Student: The target is a DUF2095 domain-containing protein from the TACK group, possibly just one domain of it. Its sequence is MSEWARRAHHYLNVTGRLRGFRNLSEGQRYEVIREGILEFMRDNPIGEDEAEEALEWFLARRKIHEARVFAKVMGLRIGRRRV

The starting antibody Fv, numbered sequentially along each chain, is VH: EVQLQESGPSLVKPSQTLSLTCSVTGDSEFLGPESWIRKFPGNKLEYMGYISEFGRTVYHPSLKSRISITRDTSKNQYYLQLNSVTTEDTATYYCASQYDFVWGAGTTVTVSS VL: DIVLTQSPATLSVTPGDSVSLSCRASQSISDDLHWYQQKSHESPRLLIKYATESASGIPSRFSGSGSGTDFTLSINSVETEDFGMYFCQQSKTSPRTFGGGTKLEIK

In silico complex, binder last:
């Protein structure tokens, strides 16, 4: 549904921001994704109406780090199911 | 593992409202959109609509005037209402989790006098 | 609405054969195409998500390919348990839509 989210994820991949990602701490992972997302947003603005769809795109494809960063940046909450 | 189970009447008369409940159990890291899908006689599938984790609904245009999807997140239950049914609404109704791609077992609803 | 055209409607094969099922979209849906199997009296089971990604627990003989408008589900060496209906489903554009299905049956 969200072409914005697809393009944002592609941007992270092609700029090498995800290189070595699995070896980073959670704090480092957050900052790497945040820097990339904010950089992408400067040239690719997204409206509030589209933000929920973008978050859904990240969650549906299990892009958890991108989802958490994007939710924080846009002031959205990620719902959790209790176990 | 997420499990979904539909419940509701198996027989509804024309012009009445069809009401179904989807109960969701099991482990999932995130709340996600819940969908209603039906399968007509003859193996045709129709995606009726869904409710997002933010409460936003998206309906099939042909159903928009008579469908309502709602939820109670404290009970992990989702609800379908379809108003003014006709015999053409006879189908097996499924609920499904979008993020887990899991479907309920389905419930067959017959609309007949 | 995006129309998904599945072909053939029926595919009769002998166990051990390899087959390909086609799903064609009326406009580009990128990789937002999913494949389901549905056997008699069962709910659909996800085989492939996002055109090429195998679902958890799905045998390796199932694979998906394609993007844009033309998509293929391949089954290498069909087993007796594989007979049933196969549906493609797109999630790119509302309303989400299904193909008409392909019935895989024993020759």

What is the site like?

Tutor: It mixes charged and nonpolar surfaces. The target's helices present acidic E3, E52 and E56, basic R6 and R61, and nonpolar L59 and A60, while a tail carries I78, G79, R80 and R81. All structures and binding effects here are computed, not measured.

Student: Heavy-chain F30, in CDR-H1, rests against target L59, I64 and I78. What does F30T do?

Tutor: It comes out behind in the prediction, with no reliable pose. Threonine is probably too small and polar to cover that hydrophobic patch.

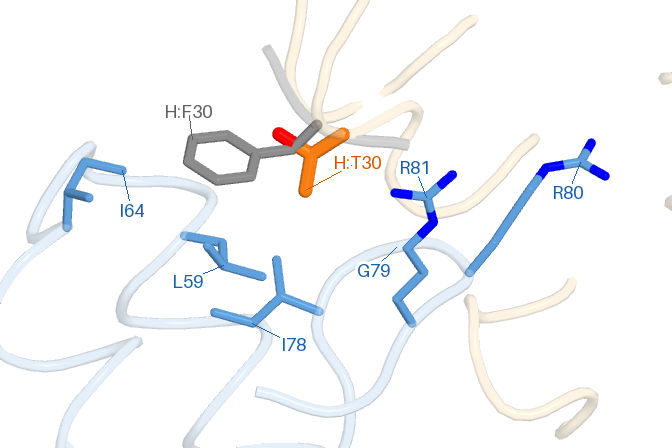
Heavy-chain F30T near target L59, I64 and I78, with the old side chain gray, the new one orange and target residues blue. The close-ups each come from a single predicted structure, whose polar contacts are dashed; some don't hold up in repeat predictions, and the text doesn't count them.

Student: What about heavy-chain R56K and Y99F? R56 forms salt bridges with target E52 and E56. Y99, in CDR-H3, lies against L59 and A60 and makes a backbone hydrogen bond to R62.

Tutor: This variant comes out ahead in the prediction and becomes the best design so far. F99 covers target E56, L59 and A60, while K56 has no stable partner. Dropping the hydroxyl may suit that largely nonpolar spot, but neither mutation is tested alone.

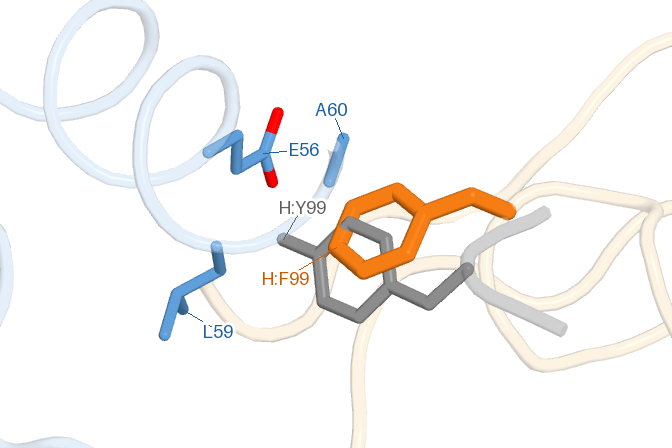
Heavy-chain Y99F beside target E56, L59 and A60.

Student: Heavy-chain E34 pairs with target R81, and light-chain D31 with R6 and R61. How do heavy-chain E34W and light-chain D31E fare?

Tutor: They fall far behind in the prediction, and the binder's placement is uncertain. Tryptophan cannot supply the lost salt bridge, and the longer glutamate may misplace its charge. Either could be responsible.

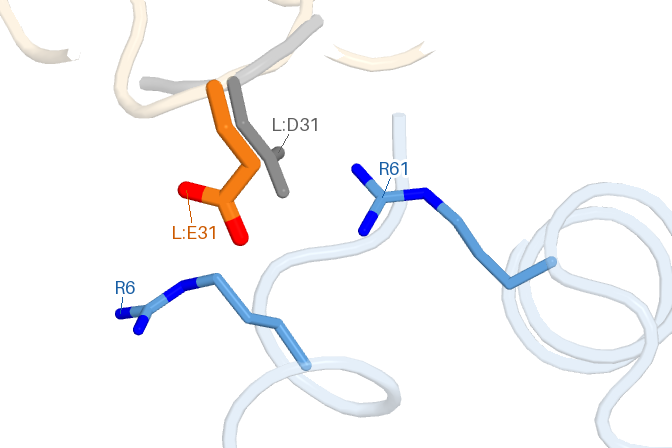
Light-chain D31E with target R6 and R61.

Student: And heavy-chain F30L, where the ring still touches target L59, I64 and I78?

Tutor: Far behind in the prediction, without a dependable pose. Leucine is hydrophobic too, so the ring's size and shape seem to matter here.

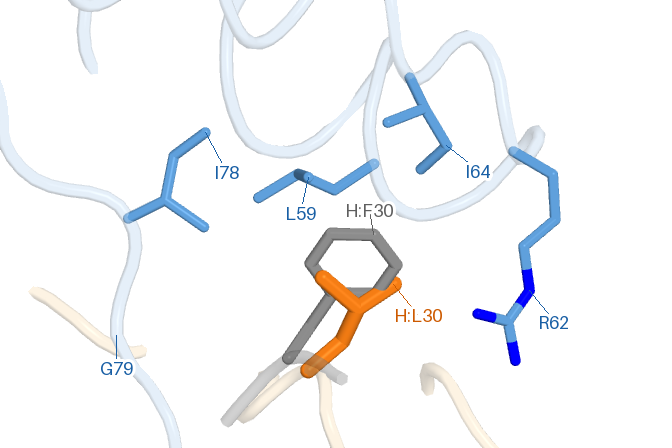
Heavy-chain F30L near target L59, I64 and I78.

Student: Take heavy-chain K56N with light-chain Y50K. K56 lacks a steady contact, and Y50 leans on target R61.

Tutor: The prediction puts the pair far behind and settles on no clear pose. Lysine beside R61 could trade packing for repulsion, though losing heavy-chain K56's charge may also count.

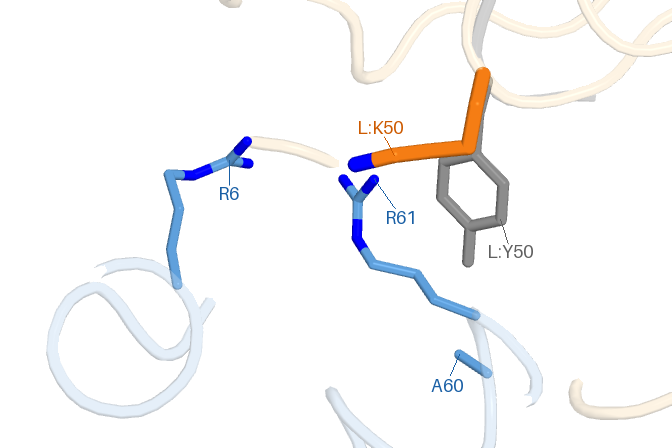
Light-chain Y50K, overlaid on the earlier design's pose, with target R6, A60 and R61.

Student: In the light chain, S30 grazes target R6, while K92 pairs with E3 but sits near R6's like charge. What of S30R and K92Y?

Tutor: They come out ahead in the prediction, and both are kept. R30 takes over the E3 salt bridge and lies against R6 despite their shared charge, while Y92 brushes M1. Heavy-chain K56 also gains a salt bridge to target D49. Position 30 may be a better place from which to reach E3, but the credit cannot be divided.

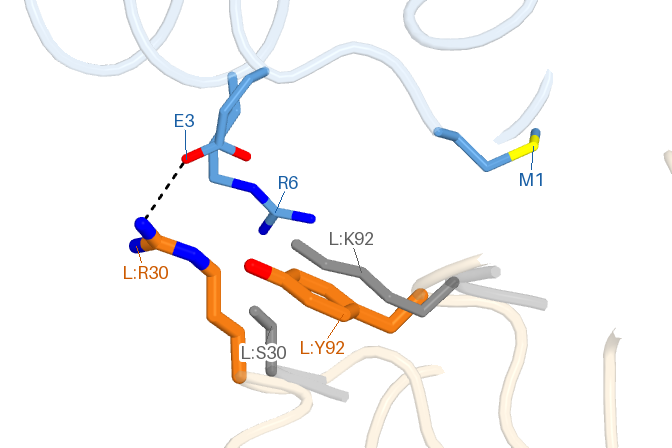
Light-chain K92Y and S30R with target M1, E3 and R6.

Student: How about heavy-chain F54L and F99I with light-chain Y50N? F54 presses on target E52 and E56, F99 on E56, L59 and A60, and Y50 on R61.

Tutor: That variant lands far behind in the prediction, with no trustworthy pose. Each mutation removes an aromatic ring, plausibly costing broad packing surface.

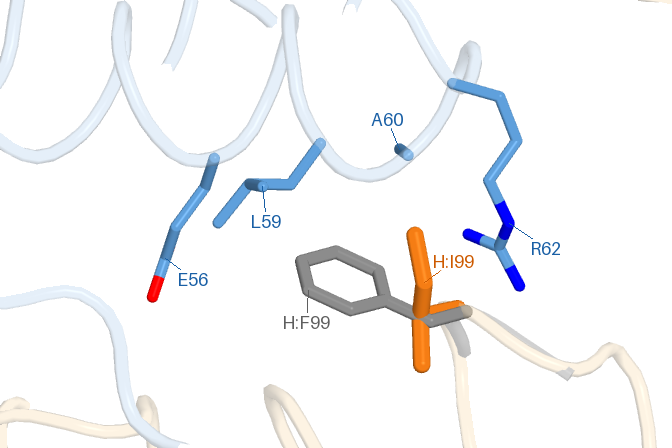
Heavy-chain F99I, overlaid on the earlier design's pose, with target E56, L59, A60 and R62.

Student: Consider heavy-chain G26S, D27G and F54Y. G26 and D27 only skim target R81, and F54 meets E52 and E56.

Tutor: In the prediction they trail far behind, and the pose is unresolved. Moving a glycine could reshape CDR-H1, or the added hydroxyl could crowd the target's helix.

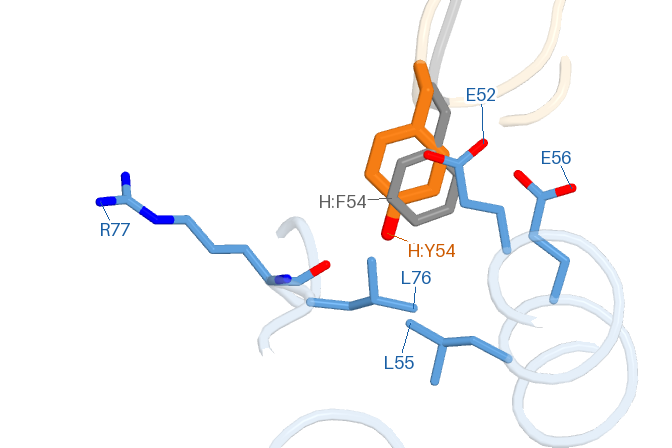
Heavy-chain F54Y, overlaid on the earlier design's pose, with target E52, L55, E56 and L76.

Student: What about heavy-chain G26K, E29W and F54H? G26 and F54 sit as before, and E29 now pairs with target R62.

Tutor: This set comes out far behind in the prediction, with no firm placement. Removing an acid and adding lysine near target arginines looks unfavorable, though histidine may also pack less well.

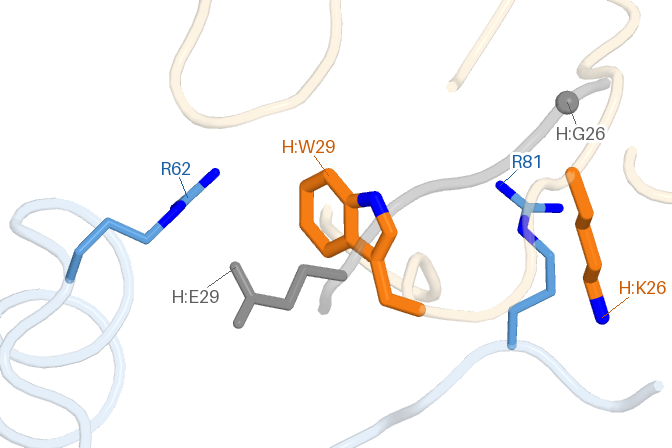
Heavy-chain E29W and G26K, overlaid on the earlier design's pose, with target R62 and R81.

Student: Heavy-chain S28 lightly touches target R81. L31 lies along G79 and R80, with a backbone hydrogen bond to G79. What happens with S28W and L31I?

Tutor: The prediction places them behind. W28 gains a backbone hydrogen bond to target R82, but I31 retains only the packing against G79. Isoleucine's branch near the backbone may disturb the pairing with the tail, though tryptophan could shift the loop too.

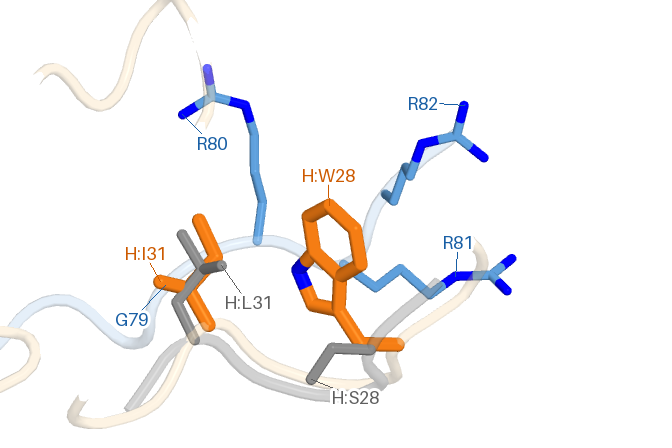
Heavy-chain L31I and S28W with target G79, R80, R81 and R82.

Student: How does heavy-chain F30L do in the best design so far, where F30 touches target L59, I64, I78 and R80?

Tutor: It comes out behind in the prediction. L30 reaches only L59, and heavy-chain K56 loses its salt bridge to target D49. As with threonine, the smaller side chain seems to leave the patch underfilled.

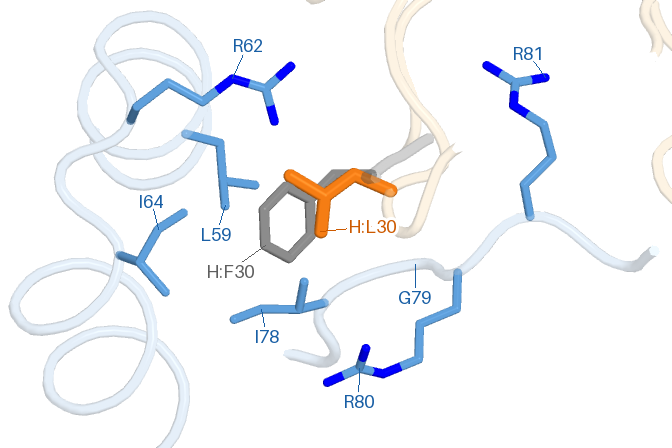
Heavy-chain F30L with target L59, I64, I78 and R80.

Student: And heavy-chain S52G, in CDR-H2, where serine just grazes target E56?

Tutor: It drops far behind in the prediction and yields no convincing pose. So faint a contact doesn't explain that; perhaps serine helps hold the loop's shape.

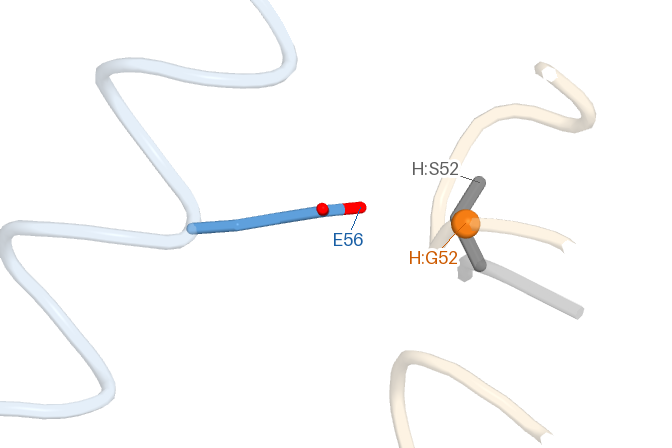
Heavy-chain S52G beside target E56.

Student: What of heavy-chain F30L and E53I with light-chain S94K? F30 covers the same patch, E53 makes a backbone hydrogen bond to target E56, and S94 has no regular partner.

Tutor: Together they come out ahead in the prediction, and all three carry forward. Heavy-chain I53 keeps the hydrogen bond and adds packing against E56, and light-chain K94 forms a salt bridge with target E53. Heavy-chain L30 gives up the patch for a backbone hydrogen bond to R81, while its neighbor E29 switches from target R62 to R80 and R81. Since F30L alone falls behind, the gain plausibly comes from removing an acid and adding a base opposite the acidic helix.

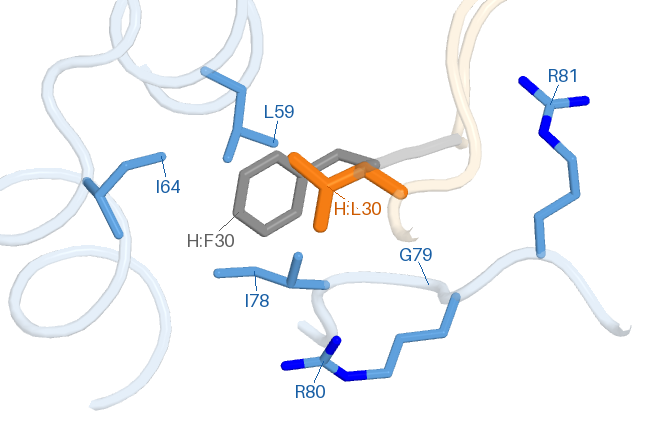
Heavy-chain F30L with target L59, I64, I78, R80 and R81.

Student: Heavy-chain S52 brushes target E56, and light-chain S91 brushes M1. How do heavy-chain S52F and light-chain S91N fare?

Tutor: The prediction leaves them far behind, with the pose in doubt. Either larger side chain may not fit. With both glycine and phenylalanine trailing, heavy-chain position 52 may need serine's particular size or hydroxyl.

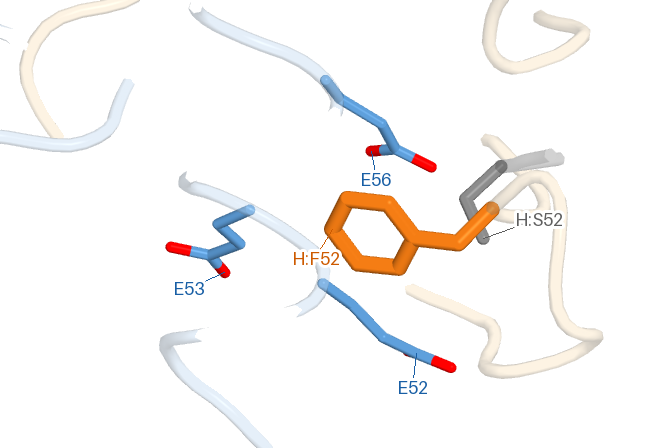
Heavy-chain S52F with target E52, E53 and E56.

Student: Take heavy-chain P33T and F99W with light-chain D32K. P33 skims target E56, F99 rests on L59 and A60, and D32 pairs with R61.

Tutor: They come out far behind in the prediction, lacking a credible pose. Reversing the charge opposite R61 is an obvious suspect, although tryptophan's bulk or the lost proline could contribute.

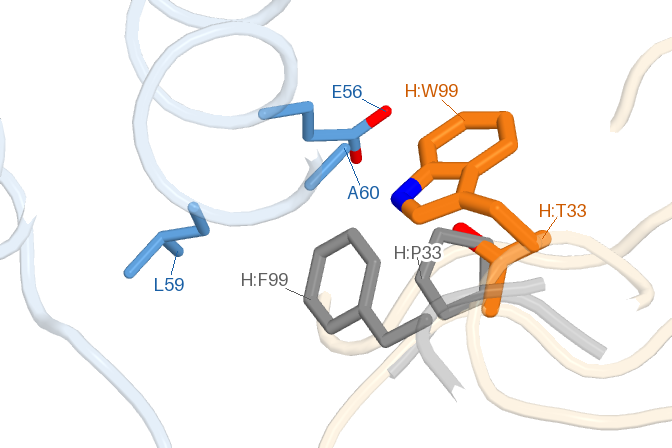
Heavy-chain F99W and P33T, overlaid on the earlier design's pose, with target E56, L59 and A60.

Student: And heavy-chain G32S, where glycine makes slight contact with target R81?

Tutor: This one comes out ahead in the prediction and is kept. S32 still only grazes R81. Heavy-chain F99 regains packing against target E56, while heavy-chain N76 loses its packing against R81. The contacts offer no clear explanation, though serine might steady CDR-H1.

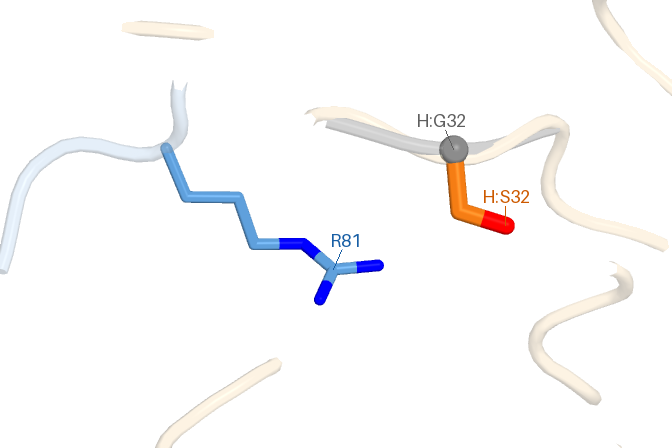
Heavy-chain G32S beside target R81.

Student: Which design is best overall?

Tutor: That last variant, which comes out far ahead of the start in the prediction and has a confidently modelled interface. It carries heavy-chain F30L, G32S, E53I, R56K and Y99F, and light-chain S30R, K92Y and S94K. Its sequence is VH: EVQLQESGPSLVKPSQTLSLTCSVTGDSELLSPESWIRKFPGNKLEYMGYISIFGKTVYHPSLKSRISITRDTSKNQYYLQLNSVTTEDTATYYCASQFDFVWGAGTTVTVSS VL: DIVLTQSPATLSVTPGDSVSLSCRASQSIRDDLHWYQQKSHESPRLLIKYATESASGIPSRFSGSGSGTDFTLSINSVETEDFGMYFCQQSYTKPRTFGGGTKLEIK

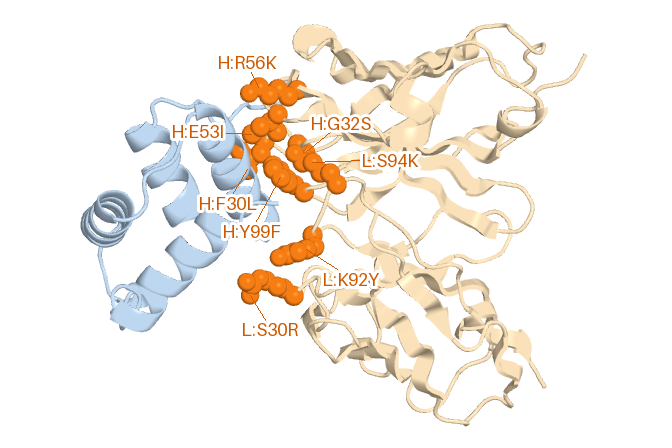
The final complex, with the target pale blue, the binder pale orange and side chains that differ from the start as orange spheres.

Student: So what does this target want from a binder?

Tutor: The predictions favor charges matched to each region. Acids face the target's arginines: light-chain D31 and D32 at R6 and R61, and heavy-chain E29, E34 and D100 around R62, R80 and R81. Bases face its acids: heavy-chain K56 at D49 and E52, light-chain K94 at E53, and light-chain R30 at E3.

They also favor aromatic packing, with heavy-chain F54 and F99 along the helix and light-chain Y50 on R61. Heavy-chain I53 adds nonpolar contact, and L31 pairs with the tail's backbone at G79.

Avoid shrinking heavy-chain F30 on its own or replacing heavy-chain S52. The predictions also discourage stripping those aromatic rings or putting lysine opposite R61, although that evidence comes only from combined mutations.